# Mutating a nanobody against ribosomal silencing factor RsfS

The target is RsfS from Spirochaetota: MEKTVSLRDAAVQLGKLVQDHKGVDVVVLDVTGRNSWADYFVIATVTSGAHSRGLQKNIYEQLKALDLEIHPARRKLPDGDEWTLIDLGPVIVHLMTPMARGFYDLEKLWFGAPNLLAE

The starting nanobody, numbered sequentially, is: QVQLQESGGGSVQAGGSLKLSCAASGRSISTDAIGWFRQAPGQDREFVATITSGGHTYYADSVKGRFTISRDNAKNTGYLQMNSLKPEDTAVYYCAANEYGFPIPPGVYDYWGQGTQVTVSS

This is the structural model for those sequences.
């Protein structure tokens, strides 16, 4: 099968996967041209450490199908369950507790960036 | 090859002020986010403040209103101005930088300094 999934489509599909696995308030922000590292952020609220770890497993299982891979230099995983960052190169996933998400409010750093799941 | 060096630590009476510096060498950190963390004896390392590459700031509740994080990209240096110091602020203070330029979990920061001692006596 030829891999024809665009990066934008891969990010959107990843956001929908997170929604399907009960991620709360999931957004997919198009931050292309707004920083030097990434084009898309997938941000979701998780309800427990077990939920976060289950979401991570589901994300990892789908990476090949989405033509994504974990950045080779970024295999350090935080011990805490409050905030997990998954670096997929041009796509970065943030899984955050309600408290961490409210405090950092990453969406405000990227004010004006389109939310591709609101389309 | 990237090194962060803290300076400006020391001893001060409660109510006093100190200004910490975090000088980077080996590369420009102008597009990095800069963070300050601290660790008191017998405690876990705790978040103090961060400043994004774009200048947006975050502060732990325990220091909000008393500490100010800033940066001078021309000098490749970050700063932490600490006012109204309390004995509870006594700790080794670490600066850290990440290449993303925005806040990230502490365990993911790319570069750390060796730390500078801050001691606040009553």
């Amino acid at each position: 099968m030829e891999k024809t999934v665009s990066l934008r489509d891969a990010a959107v599909q990843l956001g929908k996967l997170v929604q399907d696995h009960k991620g709360v308030d999931v957004v997919v922000l198009d931050v292309t041209g707004r920083n030097s590292w990434a084009d898309y952020f997938v941000i979701a609220t998780v309800t427990s450490g077990a939920h976060s770890r289950g979401l991570q497993k589901n994300i990892y299982e789908q990476l090949k199908a989405l033509d994504l891979e974990i950045h080779p230099a970024r295999r350090k995983l935080p011990d805490g369950d409050e905030w997990t960052l998954i670096d997929l190169g041009p796509v970065i996933v943030h899984l955050m507790t309600p408290m961490a998400r409210g405090f950092y409010d990453l969406e405000k750093l990227w004010f004006g960036a389109p939310n591709l799941l609101a389309e | 090859q990237v090194q962060l060096q803290e300076s400006g630590g020391g001893s001060v009476q409660a109510g006093g002020s100190l200004k910490l510096s975090c000088a980077a060498s080996g590369r420009s950190i102008s597009t990095d986010a800069i963070g300050w963390f601290r660790q008191a004896p017998g405690q876990d390392r705790e978040f103090v403040a961060t400043i994004t590459s774009g200048g947006h700031t975050y502060y732990a509740d325990s220091v909000k209103g008393r500490f100010t994080i800033s940066r001078d990209n021309a000098k490749n240096t970050g700063y932490l101005q600490m006012n109204s110091l309390k004995p509870e602020d006594t700790a080794v203070y670490y600066c850290a930088a990440n290449e993303y330029g925005f806040p990230i979990p502490p365990g993911v920061y790319d570069y750390w300094g060796q730390g500078t001692q801050v001691t606040v006596s009553s």

All structures and outcomes below are computed predictions, and none is confirmed by experiment.

1. The first design carries Y100Q. In the starting nanobody, the initial baseline, Tyr100 of CDR3 lies against target Trp37, Arg74, Asp87 and Ile92 and hydrogen-bonds to Arg74 and Asp87. Against this baseline, predicted binding is far worse. No reliable complex emerges, probably because glutamine replaces neither the ring's packing nor the hydroxyl's reach.

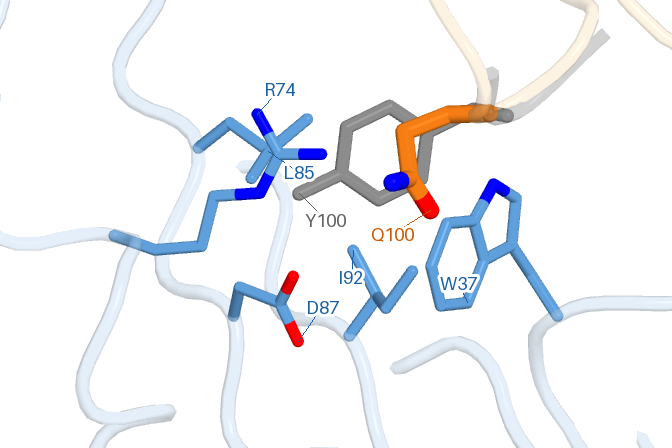
Y100Q overlaid on the earlier pose, with the old side chain gray, the new one orange, and target Trp37, Arg74, Asp87 and Ile92 blue. These views use one predicted model apiece and draw its polar contacts as dashes; the text goes by what most predictions agree on, which may be fewer bonds.

2. H56Y+Y100G+G107Q changes Tyr100 together with CDR2's His56, which touches target Leu109, and CDR3's Gly107, which has no stable partner. The mutations render the binder far less sticky in the prediction. It cannot be placed with confidence. Losing the Tyr100 side chain is a plausible cause, though the other mutations may contribute.

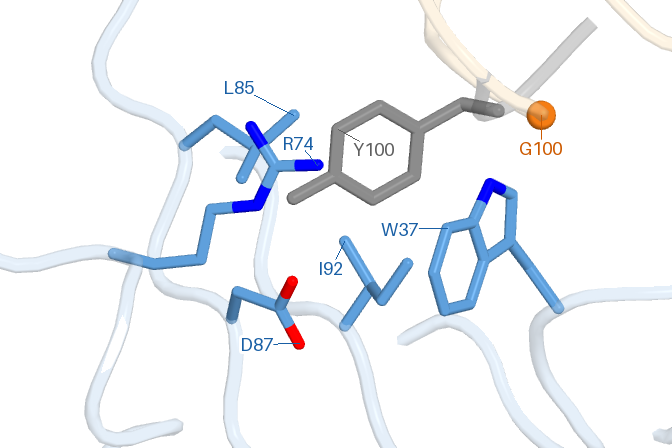
Y100G overlaid on the earlier pose, beside target Trp37, Arg74 and Asp87.

3. Y100K+F102W+V108I alters Tyr100 and two CDR3 neighbors: Phe102, which rests on target Phe41 and Trp110, and Val108, which meets target Pro78. Once these are made, the predicted interaction is about as strong as before, and the baseline stays. Lys100 lies on target Trp37 and forms a salt bridge with Asp87. Trp102 adds target Asn35 and Trp37, Ile108 shifts to target Arg75 and Leu85, and binder Pro103 loses target Leu106. Lysine's long chain and charged tip may mimic tyrosine's two roles, or the other mutations may compensate.

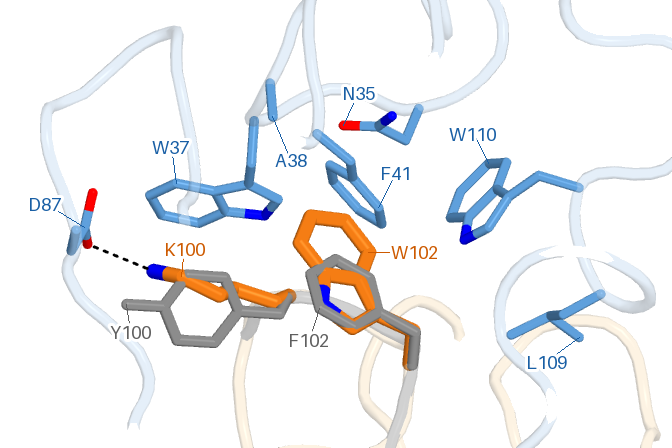
Y100K+F102W among target Asn35, Trp37, Phe41, Asp87 and Trp110.

4. G107S gives a side chain to the binder's unengaged Gly107. Predicted affinity is about level with the baseline, so the mutation is not kept. Ser107 hydrogen-bonds to target Asp79, but such a bond may only repay the cost of displacing water.

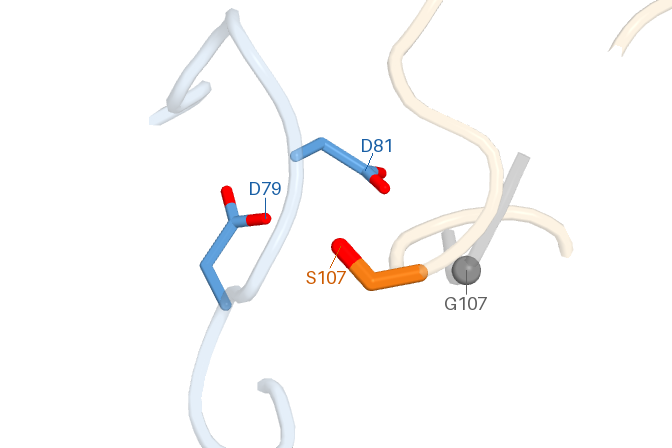
G107S near target Asp79 and Asp81.

5. Y59F+P103L replaces CDR2's Tyr59, which grazes target Phe103, and CDR3's Pro103, which nestles against the target's helical Tyr104, Leu106 and Leu109. In predicted binding, the baseline has a large advantage. The variant finds no dependable pose. Proline's compact, rigid ring may be the greater loss, although the two mutations are not separated.

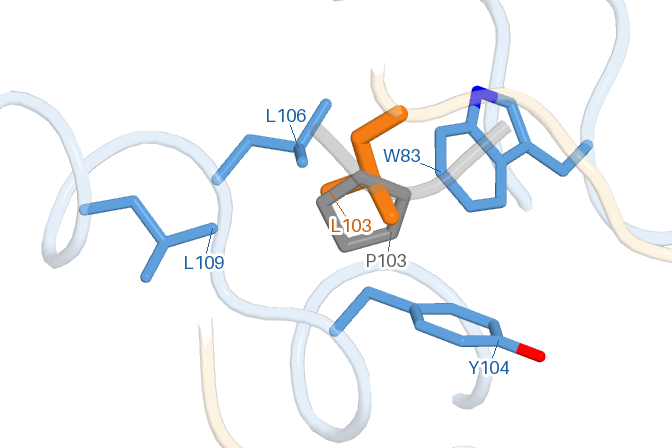
P103L beside target Trp83, Tyr104, Leu106 and Leu109.

6. G107Q+V108S puts polar side chains in place of the binder's partnerless Gly107 and of Val108, which touches target Pro78. The pair appears beneficial to predicted binding and enters the baseline. Gln107 brushes target Lys76, Leu77, Asp79 and Gly80, while Ser108 meets target Lys76 and hydrogen-bonds to Asp79. Binder Pro105 gains target Thr84, and binder Thr52 loses target Leu109. Polar groups plausibly suit this charged target loop, but neither mutation can be credited alone.

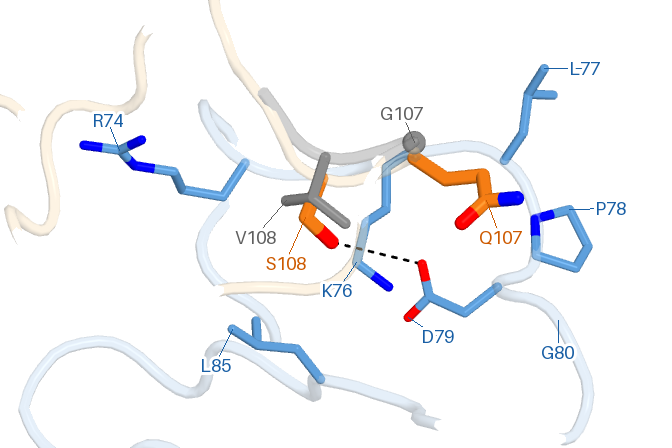
G107Q+V108S along target Lys76, Leu77, Pro78, Asp79 and Gly80.

7. Y58F+I104V+P105G spans two loops. In CDR2, Tyr58 contacts target Phe103 and Tyr104 and hydrogen-bonds to the latter's backbone. In CDR3, Ile104 touches target Leu85, and Pro105 covers target Asp79, Trp83, Thr84 and Leu85. Relative to the baseline, predicted binding is far worse, with no trustworthy complex. Removing the tyrosine hydroxyl or loosening the loop with glycine could each be responsible.

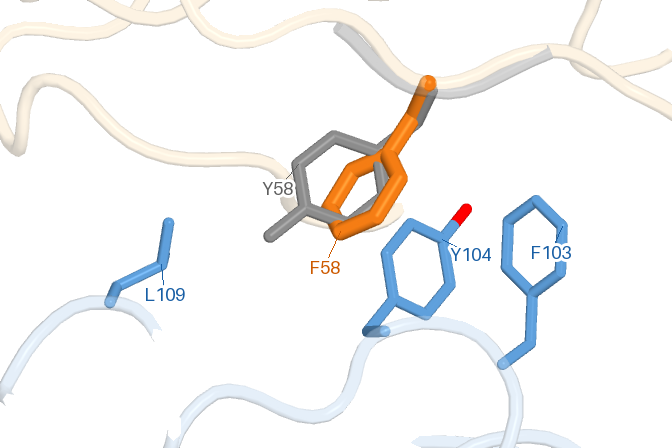
Y58F overlaid on the earlier pose, facing target Phe103, Tyr104 and Leu109.

8. Y100D+I104P replaces binder Tyr100, now against target Trp37, Arg74 and Asp87, and binder Ile104, against target Leu85. These mutations leave the modelled binder much less adherent, and its placement is uncertain. Aspartate may repel target Asp87, while proline may distort the CDR3 backbone.

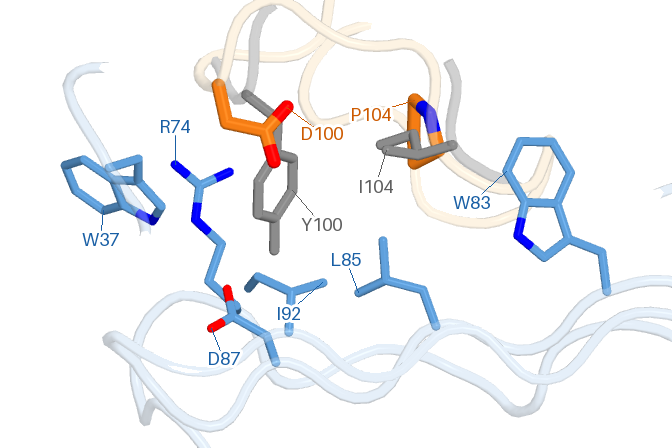
Y100D+I104P overlaid on the earlier pose, with target Trp37, Arg74, Leu85 and Asp87.

9. F102L+P103H+I104N rewrites consecutive CDR3 residues. Phe102 contacts target Phe41 and Trp110, Pro103 contacts target Tyr104 and Leu106, and Ile104 contacts target Leu85. With these mutations made, the predicted interaction is severely undermined. No convincing pose remains, perhaps because a smaller side chain and two polar ones match this hydrophobic surface poorly.

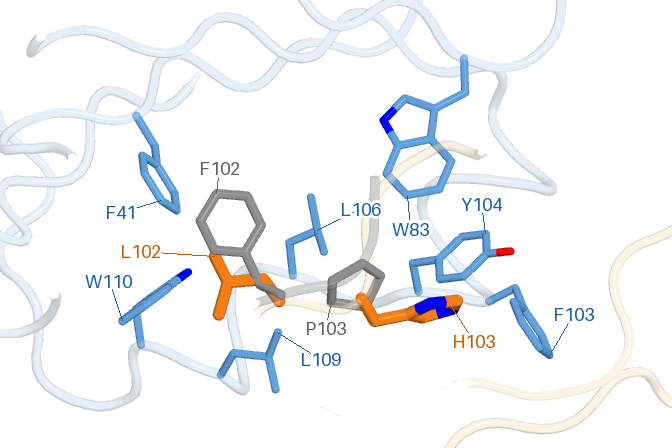
F102L+P103H overlaid on the earlier pose, among target Phe41, Tyr104, Leu106 and Trp110.

10. I104V alone trims one carbon from binder Ile104, which leans on Leu85 in a target strand. The variant shows a large gain in predicted affinity and becomes the baseline. Val104 still touches target Leu85, and binder Pro105 loses target Thr84, so the contacts do not explain the gain. A smaller branched side chain may let the loop seat more comfortably. The result also suggests that the loss in design 7 comes from Y58F, P105G or the combination.

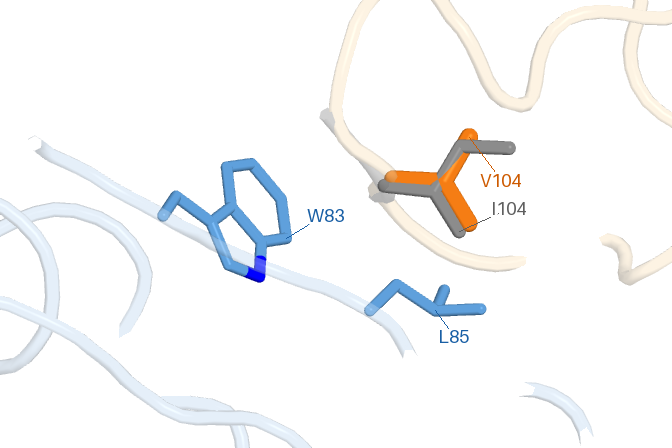
I104V next to target Trp83 and Leu85.

11. Y58M substitutes a flexible chain for the binder ring that lies on target Phe103 and Tyr104 and bonds to the Tyr104 backbone. The predicted binding advantage goes to the baseline by a wide margin. Met58 keeps only the packing against target Tyr104, and binder Pro103 loses its own contact with that residue. The ring and hydroxyl together probably anchor CDR2 on this helical patch.

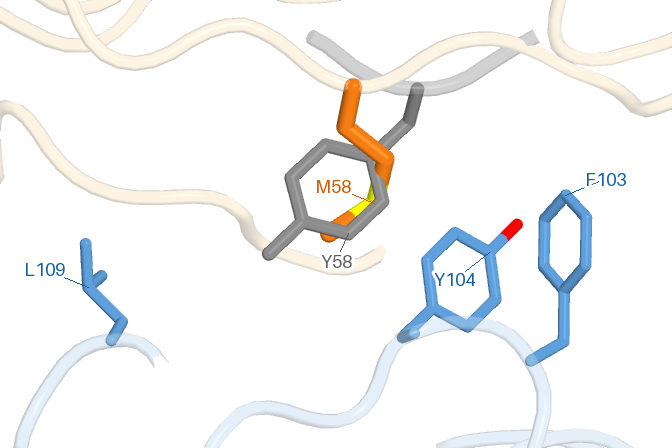
Y58M beside target Phe103, Tyr104 and Leu109.

12. P105Y+Q107Y replaces binder Pro105, on target Asp79, Trp83 and Leu85, and binder Gln107, now on target Leu77 and Asp79. The pair appears highly detrimental to predicted binding and yields no reliable complex. Two bulky rings may crowd the site, and CDR3 may miss proline's stiffness.

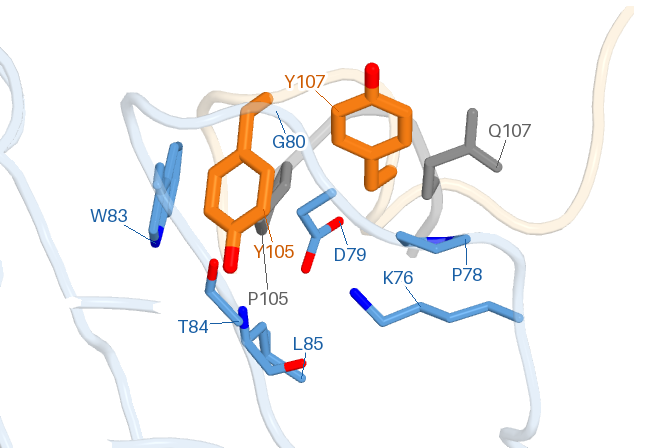
P105Y+Q107Y overlaid on the earlier pose, near target Pro78, Asp79, Trp83 and Leu85.

13. G55D adds a charge at CDR2's Gly55, which makes no lasting contact with the target. Against the baseline, predicted binding is roughly equivalent, and the mutation is not carried forward. Asp55 also finds no partner, which likely explains the indifference.

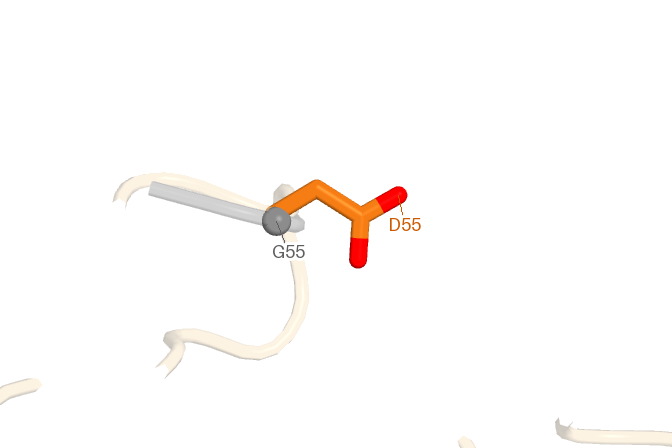
G55D, with no target residue close enough to be drawn.

14. D32F+Y59I+D110L touches all three CDRs. Binder Asp32 has no stable contact, Tyr59 skims target Phe103, and Asp110 forms a salt bridge with target Arg74. The mutations make the binder stickier in the prediction and join the baseline. Phe32 and Leu110 hold no steady contacts, and Ile59 still only skims target Phe103. The salt bridge is gone, as is the packing of binder Tyr100 against target Arg74. These contacts do not account for the improvement, which may be indirect and cannot be assigned to one mutation.

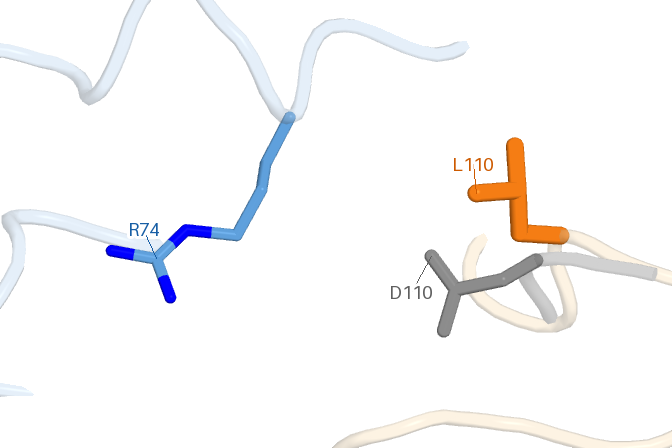
D110L with target Arg74.

15. Y58G+Y100D+S108K replaces three hydrogen-bonding binder residues: Tyr58, Tyr100 and Ser108 now bond to the target's Tyr104 backbone, Asp87 and Lys76, respectively. Once these are changed, the predicted interaction is greatly weakened, with no credible pose. Likely causes include the loss of both rings and the placement of like charges near target Asp87 and Lys76.

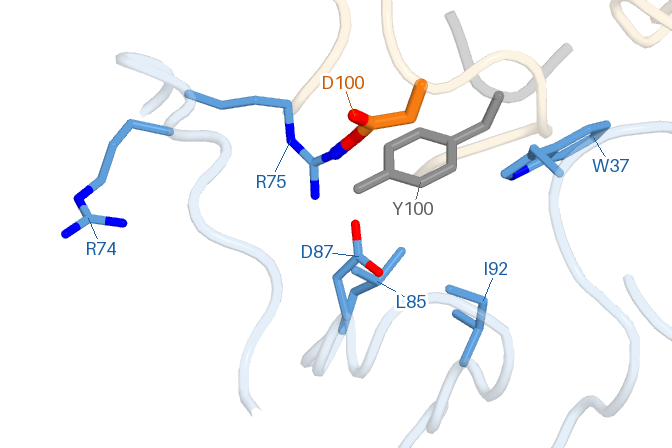
Y100D among target Trp37, Arg74, Asp87 and Ile92.

The best overall is design 14, which carries D32F+Y59I+I104V+G107Q+V108S+D110L. Its interface is modelled with confidence, and its predicted binding is far better than that of the starting nanobody.

Its sequence is: QVQLQESGGGSVQAGGSLKLSCAASGRSISTFAIGWFRQAPGQDREFVATITSGGHTYIADSVKGRFTISRDNAKNTGYLQMNSLKPEDTAVYYCAANEYGFPVPPQSYLYWGQGTQVTVSS

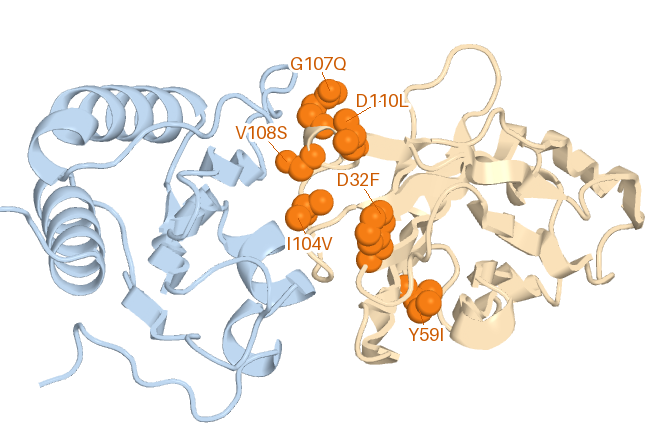
The final complex, with the target pale blue, the binder pale orange and the mutated side chains as orange spheres.

The predictions favor a binder that covers the hydrophobic surface of RsfS with a compact CDR3. They favor an aromatic residue at binder position 102 against target Phe41 and Trp110, proline at 103 against target Tyr104, Leu106 and Leu109, and proline at 105 against target Trp83 and Leu85, although these positions change only in combinations. At binder position 104, valine is strongly preferred to isoleucine against target Leu85.

Two binder tyrosines combine packing with hydrogen bonding. Tyr58 engages target Phe103 and Tyr104, flanked by binder Phe47 and His56. Tyr100 lies on target Trp37 and Ile92 and bonds to Asp87; of its replacements, only lysine is tolerated, and that alongside other mutations. The polar pair Gln107 and Ser108 suits the target loop from Lys76 to Asp79, whereas the salt bridge to target Arg74 appears dispensable.

The predictions disfavor methionine at binder position 58 and glutamine at 100. They also disfavor combinations that put glycine or aspartate at 100, replace Pro103 or Pro105, or make the hydrophobic stretch of CDR3 polar.